The target is general transcription and DNA repair factor IIH subunit TFB5 from Eurotiomycetidae.

Target sequence (residues cited without a prefix): MPRAVRGLLIECDPSIKAMILKYDEERHDYIVEDLDDENHLVIKESQLENLKVRLDQDLDEKIMQLDESESE

Starting antibody Fv (heavy chain H: and light chain L:, each numbered sequentially): VH: QITLKESGPTLVKPTQTLTLTCTFSGFSLSTPGMGVSWIRQPPGKALEWLASIRSSGKKNNNPSLKSRLTVTKDTSKNQVVLTMTNMDPVDTATYYCARSRMLEKGGLIFDIWGQGTLVTVSS VL: DIQMTQSPSSLSTSVGDRVTITCRASQDISNNLAWYQQKPGKAPKLLIYAADKLQSGVASRFSGSGSGTDFTFTISSLQPEDVATYFCQQNQRRPFTFGQGTKLEIK

Modelled complex:
Amino acid sequence: MPRAVRGLLIECDPSIKAMILKYDEERHDYIVEDLDDENHLVIKESQLENLKVRLDQDLDEKIMQLDESESE
Amino acid sequence: QITLKESGPTLVKPTQTLTLTCTFSGFSLSTPGMGVSWIRQPPGKALEWLASIRSSGKKNNNPSLKSRLTVTKDTSKNQVVLTMTNMDPVDTATYYCARSRMLEKGGLIFDIWGQGTLVTVSS
Amino acid sequence: DIQMTQSPSSLSTSVGDRVTITCRASQDISNNLAWYQQKPGKAPKLLIYAADKLQSGVASRFSGSGSGTDFTFTISSLQPEDVATYFCQQNQRRPFTFGQGTKLEIK
């Protein structure tokens, strides 16, 4: 019998959705389905925590980098 | 649809610890890029960002207050709790919790706010 | 900390008029600026983010522009329900900071 992939519907800001879509381009690890007309994605349930960690690291790196740049 | 509500004491004496709870519905803190933030507004004055907690559990506090602030979440209860120690009359303000959305450069915007709760610090 | 300076501090004008409010950051914040509306006794409402992006459900008469340090918020045709205090917020770096606001009244 085919195995169903468990998906979680998430609501996300367009810029965050764009980042997740970019992450998924490599190996399609994260996304079950892209919903066209809304700020939503269906994410593989097993990958949710990995996605959160990856997103945090990217965003924290951007903030820390800006703070370092602004010290004069 | 999406709501946040602040609850806790409305009167606190100087030096006491304030504990406020934000109870929300219509969104989940398990969602990547979501968070809850605490912002206060002294009567007739500008808004001041206090603290944020992200879906990942990461926290950021306003450095001018960082030793006084603790923020925690309970994702299963849709709650975020703010604790602020050593209250002073200058801390009298309306305290808001708000849903925060992370932007791609790591900044936060506060798109849905609770109604706010006035906390008065007085002898 | 990045200081946000708004002007004017208050403004009184007529229904149908174009309203312009400015916000200046003490440092370059790229496009990392949001605009909020706060009516008396109520919580703020997000109108504009990323300097020029309209939040979902916000009327199209509201707009924003600018980058770097100088930003402009515009109401193309003032309506009676637009009486409020408007303020900007930078989200380039922590602590996230707000302007002290512009009080808008109708003559």

All structures and outcomes below are computational predictions, not measurements.

## Design 1

After H:Met102Phe/H:Lys105Phe, the predicted interface is less stable. In the starting design, H:Met102 rests against Leu59, while H:Lys105 only grazes Leu59, Lys62 and Ile63. The variant cannot be placed reliably on the target, so no contacts explain the loss.

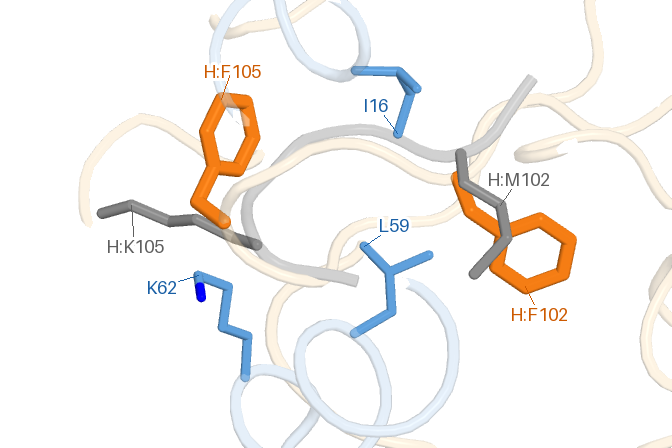
H:Met102Phe/H:Lys105Phe, with old side chains in gray, new ones in orange, and target residues Ile16, Leu59 and Lys62 in blue. Each close-up shows one of several predicted models, with close polar atoms joined by dashes; some don't hold up in repeat predictions, and the text doesn't count them.

## Design 2

The set H:Pro32Leu/H:Lys58Arg/L:Arg94Met is predicted to outperform the starting design and is carried forward. The binder shifts, setting H:Leu32 against Leu48, Lys52 and Leu55, while H:Arg58 preserves the salt bridge to Asp60. L:Met94 gives up arginine's bridge to Asp60, but adds contact with Met64 and a backbone hydrogen bond with Ile63. Methionine plausibly suits these nonpolar neighbors, although no single change can be credited.

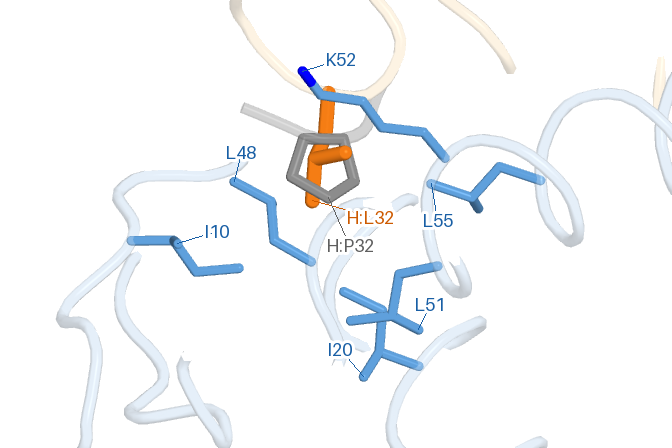
H:Pro32Leu beside target residues Ile10, Leu48, Leu51, Lys52 and Leu55.

## Design 3

For the H:Lys105Thr/L:Gln92Lys variant, predicted binding strength stays about the same, and neither change is kept. Both positions merely brush the target around Lys62, before and after, which may explain the tolerance.

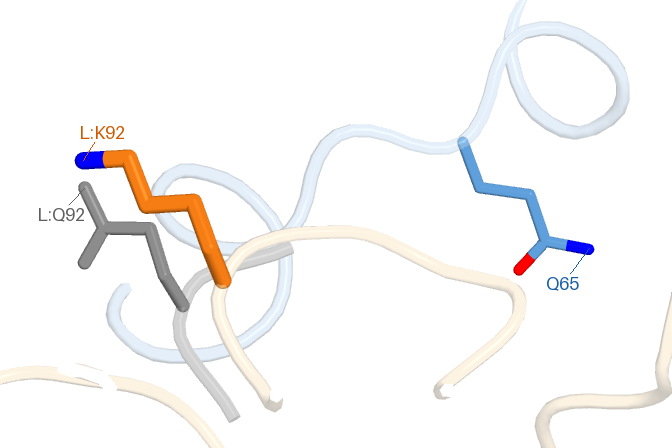
L:Gln92Lys near target residue Gln65.

## Design 4

Modeled next is H:Glu104Pro/H:Lys105Thr/L:Gln92Lys, which appears to leave binding essentially unaffected and is not adopted. H:Pro104 still touches Ser15 but loses glutamate's contacts with Ala18 and Met19 and its salt bridge to Lys22. Since only the proline distinguishes this from design 3, those interactions seem dispensable.

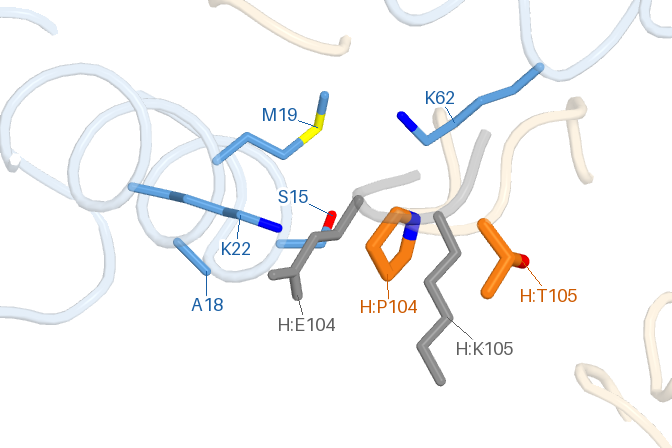
H:Glu104Pro/H:Lys105Thr with target residues Ser15, Ala18, Met19, Lys22 and Lys62.

## Design 5

Our model suggests that H:Arg58Tyr/L:Arg93Lys hinders recognition of the target, so it is dropped. H:Tyr58 replaces a salt bridge to Asp60 with a hydrogen bond, and H:Glu104 loses its bridge to Lys22. L:Lys93 keeps contact with Gln65 and adds Ile63. Weaker charge pairing may outweigh the extra packing.

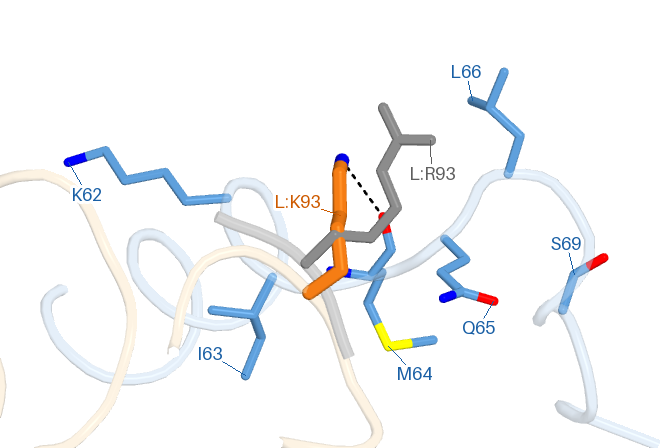
L:Arg93Lys beside target residues Lys62, Ile63, Met64 and Gln65.

## Design 6

With H:Ser56Thr/H:Glu104Pro, the modeled interface is more stable, and both changes are carried forward. H:Thr56 retains serine's hydrogen bond to Asp56 and, with an extra methyl group, also packs against Lys52 and Asp56. H:Pro104 again keeps only the Ser15 contact. Proline's neutrality in design 4 points toward the threonine, but that change is not tested alone.

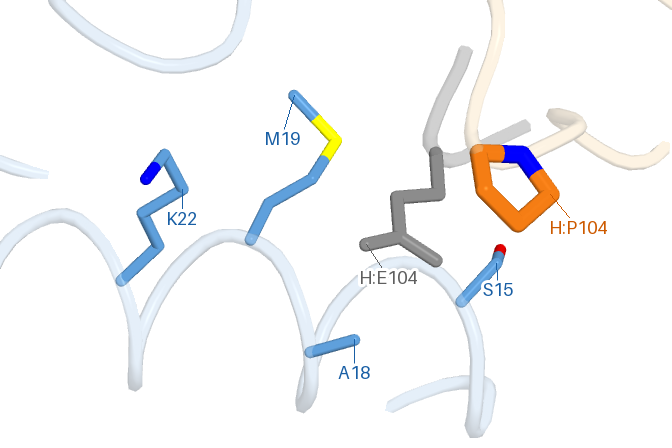
H:Glu104Pro with target residues Ser15, Ala18, Met19 and Lys22.

## Design 7

The set H:Gly33Lys/H:Arg54Lys/L:Arg93Gly is predicted to fall far short of the best design so far and is discarded. Beforehand, H:Arg54 forms salt bridges to both Asp56 and Asp60, L:Arg93 hydrogen-bonds to the Met64 backbone, and H:Gly33 skims Asp13 and Ile16. No dependable structure emerges for the variant, so lost arginine bonds or crowding at H:33 remain guesses.

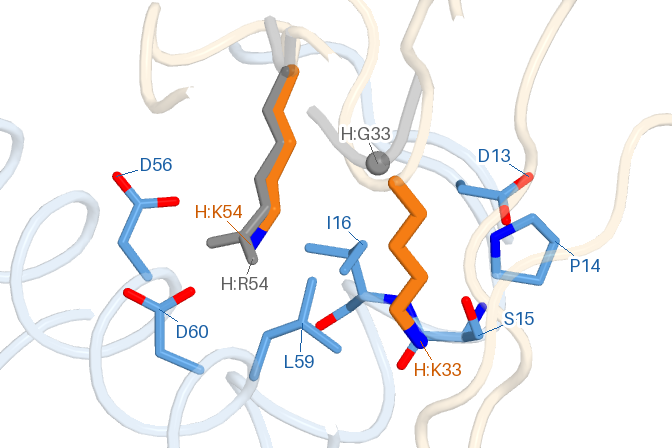
H:Gly33Lys/H:Arg54Lys overlaid on the earlier pose, with target residues Asp13, Ile16, Asp56 and Asp60.

## Design 8

For H:Thr56Glu/H:Arg101Tyr/H:Lys105Ile, computed binding strength shrinks sharply, and the changes are dropped. The variant's placement is uncertain, but charge offers a possible reason: glutamate puts a negative group where threonine bonds to Asp56, and tyrosine cannot reproduce the salt bridge from H:Arg101 to Asp13.

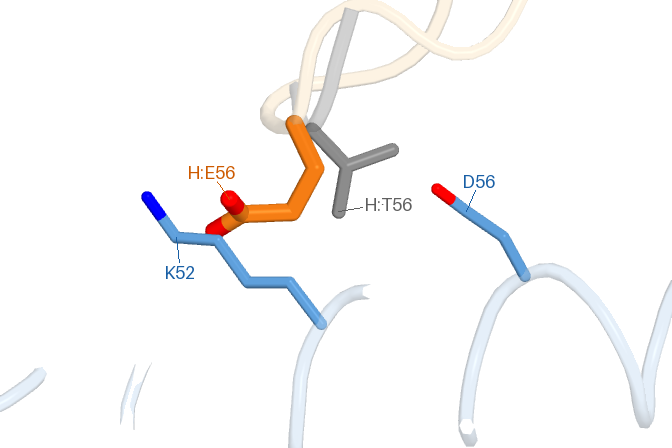
H:Thr56Glu overlaid on the earlier pose, with target residues Lys52 and Asp56.

## Design 9

Modeled here is H:Leu32Pro/H:Arg58Lys/H:Met102Tyr, which appears to impair binding severely and is rejected. In the best design so far, H:Leu32 now lies against Cys12 and pairs its backbone with those of Glu11 and Asp13. Proline has no amide hydrogen to donate, which may undermine this pairing. The binder shifts, H:Pro32 sits by Leu48 and Lys52, and H:Thr31 loses Glu11 and Cys12. H:Lys58 still bridges to Asp60, but H:Tyr102 loses methionine's backbone bond to Ser15 and scarcely reaches Leu59.

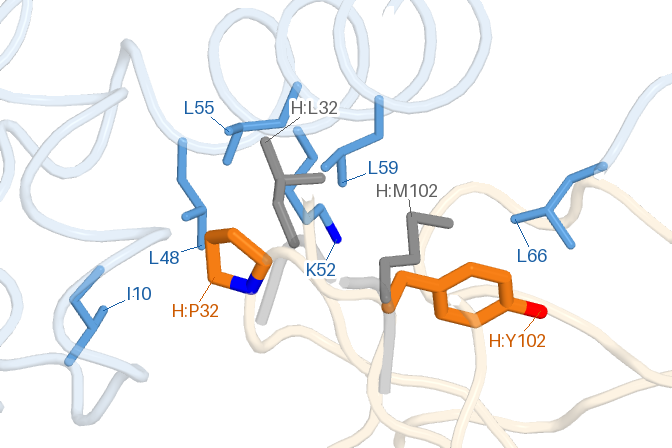
H:Leu32Pro/H:Met102Tyr with target residues Ile10, Leu48, Lys52 and Leu59, the old binder overlaid on the new pose.

## Design 10

Our model suggests that H:Thr31Lys/L:Phe96Ile weakens recognition, so neither change stays. H:Lys31 gains a salt bridge to Asp13 but forfeits threonine's hydrogen bond to Glu11, while L:Ile96 loses phenylalanine's contact with Ile63. The binder moves, breaking backbone bonds to Ser15 and Ile63. The new charge pair apparently cannot repay these losses.

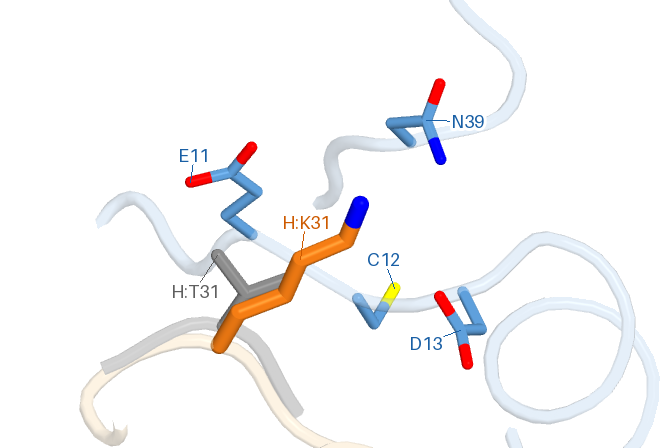
H:Thr31Lys beside target residues Glu11, Cys12 and Asp13.

## Design 11

After H:Leu32Arg/L:Asn91Val, the predicted interface is far less stable, and the pair is discarded. L:Asn91 has only a glancing contact with Ile63, whereas H:Leu32 lies closely along Glu11 to Asp13. A long, charged arginine may fit poorly there, but the variant yields no trustworthy structure to check.

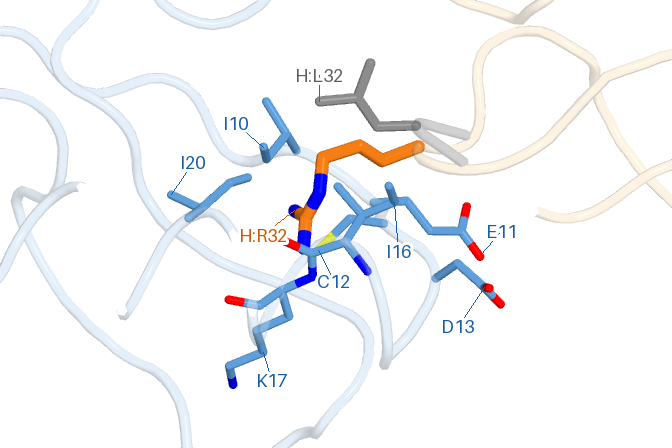
H:Leu32Arg overlaid on the earlier pose, with target residues Ile10, Glu11, Cys12 and Asp13.

## Design 12

The pair H:Leu32Pro/H:Pro104Phe is predicted to trail the best design so far by a wide margin and is dropped. H:Phe104 adds contacts with Ala18 and Met19. As in design 9, however, H:Pro32 lacks the backbone pairing and H:Thr31 lets go of Glu11 and Cys12. The recurrence suggests that this segment is an important anchor.

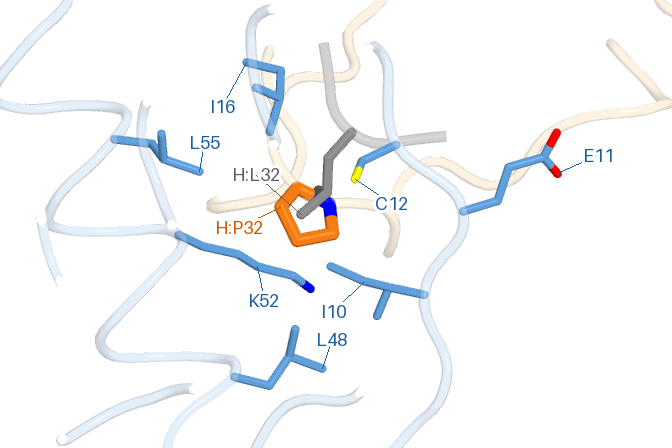
H:Leu32Pro with target residues Ile10, Glu11, Cys12, Leu48 and Lys52.

## Design 13

For H:Met102Tyr/L:Arg93Leu/L:Met94Tyr, expected binding strength holds roughly steady, and the set is not kept. Hydrogen bonds to Ser15, Ile63 and Met64 disappear, but H:Tyr102 lies against Leu59 and Ile63, and L:Tyr94 still covers Ile63 and Met64. New packing elsewhere, against Ile10 and Met19, may compensate.

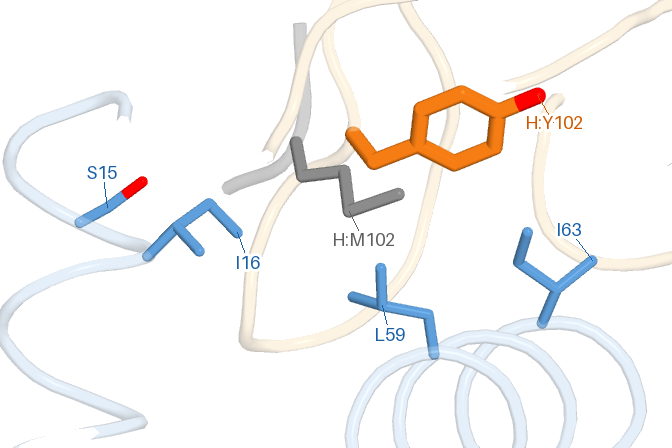
H:Met102Tyr among target residues Ser15, Ile16, Leu59 and Ile63.

## Design 14

When modeled, H:Lys105Ile/L:Phe96Tyr appears to leave binding much as it is, and it is not adopted. Neither new side chain touches the target consistently. H:Lys105 has little contact to lose, and the packing of L:Phe96 against Ile63 seems expendable here, perhaps offset by H:Leu32 reaching Ile10.

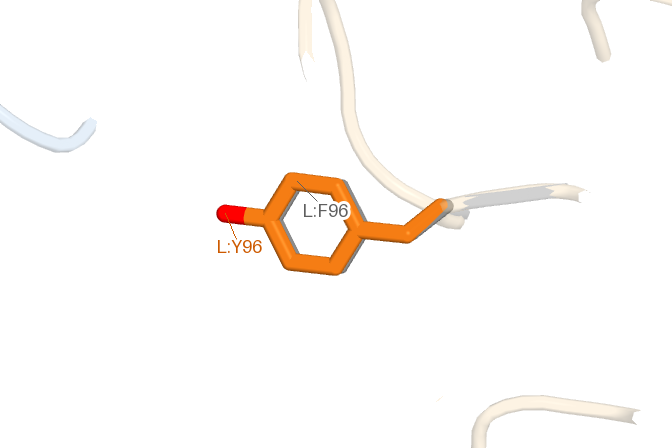
L:Phe96Tyr, the old binder overlaid on the new pose, with no target residue near enough to draw.

## Design 15

Our model suggests that H:Met102Gln/H:Lys105Thr enhances recognition, and both changes are carried forward. Glutamine, similar to methionine in length and flexibility, keeps the Leu59 contact and the backbone bond to Ser15 while adding Ile16. H:Thr105 stays peripheral. Elsewhere, H:Pro104 and L:Arg93 gain hydrogen bonds to Lys62, and H:Leu32 meets Ile10. Glutamine is the likelier contributor, since H:Thr105 also occurs in the neutral designs 3 and 4, but neither change is isolated.

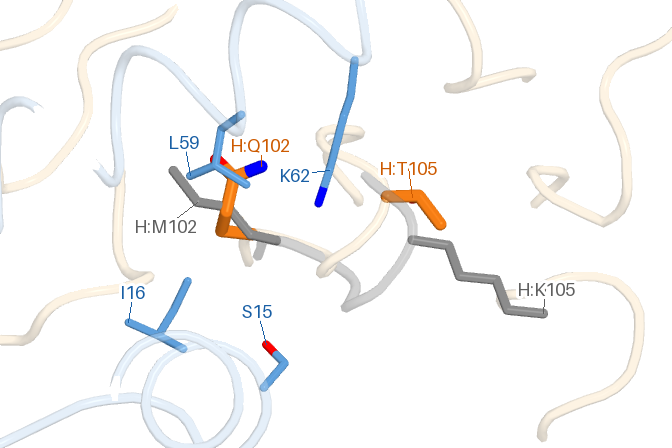
H:Met102Gln/H:Lys105Thr with target residues Ser15, Ile16, Leu59 and Lys62.

## Design 16

With H:Leu32His/H:Arg58Asn/H:Pro104Tyr, the computed interface is much less stable, and the set is rejected. The binder shifts: H:His32 abandons the backbone pairing for Lys52, Leu55 and Asp56, and H:Thr31 loses its hold too. H:Asn58 offers Asp60 a hydrogen bond in place of a salt bridge. H:Tyr104 gains Met19 but loses the bond to Lys62. Several anchors thus seem to weaken together.

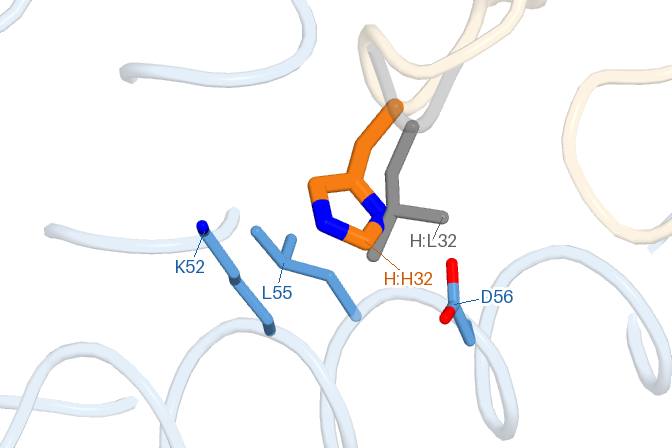
H:Leu32His with target residues Lys52, Leu55 and Asp56, the old binder overlaid on the new pose.

## Design 17

The set H:Arg101Leu/H:Thr105Val/L:Arg93Asn is predicted to do far worse than the best design so far and is dropped. H:Leu101 cannot form the salt bridge to Asp13, and the shorter L:Asn93 loses the bonds to the Lys62 and Met64 backbones. H:Val105 remains marginal. Because design 13 tolerates replacing L:Arg93, the lost salt bridge is the stronger suspect.

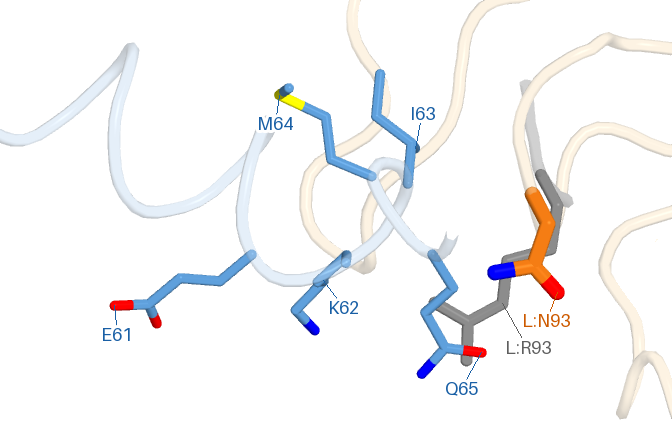
L:Arg93Asn beside target residues Lys62, Ile63, Met64 and Gln65.

## Design 18

For H:Gly33Leu/H:Thr56Asn, predicted binding strength falls steeply, and neither change is kept. Leucine reaches Ile16, Leu55 and Leu59, but the binder shifts, H:Thr31 loses Glu11 and Cys12, and H:Asn56 lacks threonine's bond to Asp56. Bulk in place of glycine may push the loop off its anchor.

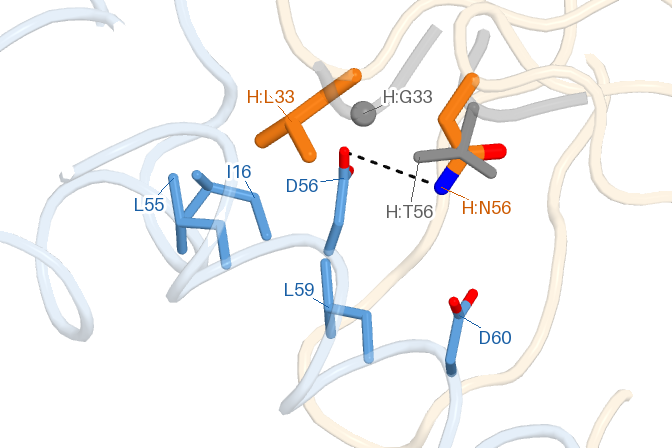
H:Gly33Leu/H:Thr56Asn with target residues Ile16, Leu55, Asp56 and Leu59, the old binder overlaid on the new pose.

## What the predictions favor

Design 15 is the best overall and is predicted to bind far better than the start, with moderate confidence in its modeled interface. It carries H:Pro32Leu/H:Ser56Thr/H:Lys58Arg/H:Met102Gln/H:Glu104Pro/H:Lys105Thr/L:Arg94Met.

Final sequence: VH: QITLKESGPTLVKPTQTLTLTCTFSGFSLSTLGMGVSWIRQPPGKALEWLASIRSTGRKNNNPSLKSRLTVTKDTSKNQVVLTMTNMDPVDTATYYCARSRQLPTGGLIFDIWGQGTLVTVSS VL: DIQMTQSPSSLSTSVGDRVTITCRASQDISNNLAWYQQKPGKAPKLLIYAADKLQSGVASRFSGSGSGTDFTFTISSLQPEDVATYFCQQNQRMPFTFGQGTKLEIK

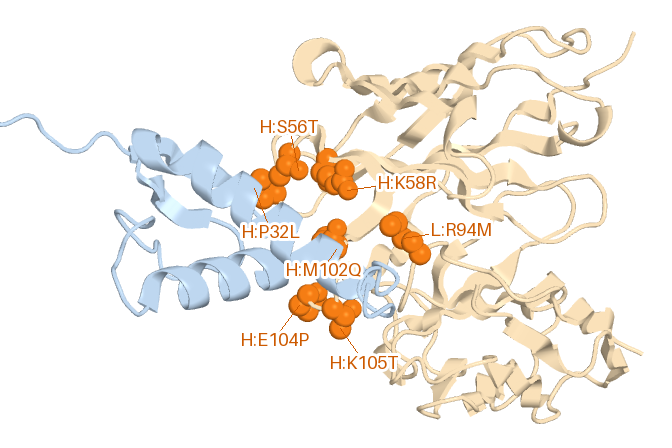
The final complex, with the target pale blue, the binder pale orange, and side chains that differ from the start as orange spheres.

The predictions favor positive charge facing the target's aspartates: arginine at H:54 and H:58 for the Asp56 and Asp60 patch, and at H:101 for Asp13. They favor small hydroxyl-bearing threonines at H:31 and H:56, bonding to Glu11 and Asp56, and leucine at H:32, packing against Ile10 and Cys12 while its backbone pairs with the target's. A flexible glutamine at H:102 fits against Ile16 and Leu59, while nonpolar L:Met94, supported by L:Arg93 and L:Phe96, covers Ile63. These last positions tolerate some variation, as do H:104, H:105 and L:92.

Although the changes come in groups, the predictions argue against proline, arginine or histidine at H:32, bulk at H:33, negative charge at H:56, and removing the heavy-chain arginines that meet aspartates. They also disfavor new contacts gained at the cost of the hold on Glu11 to Asp13.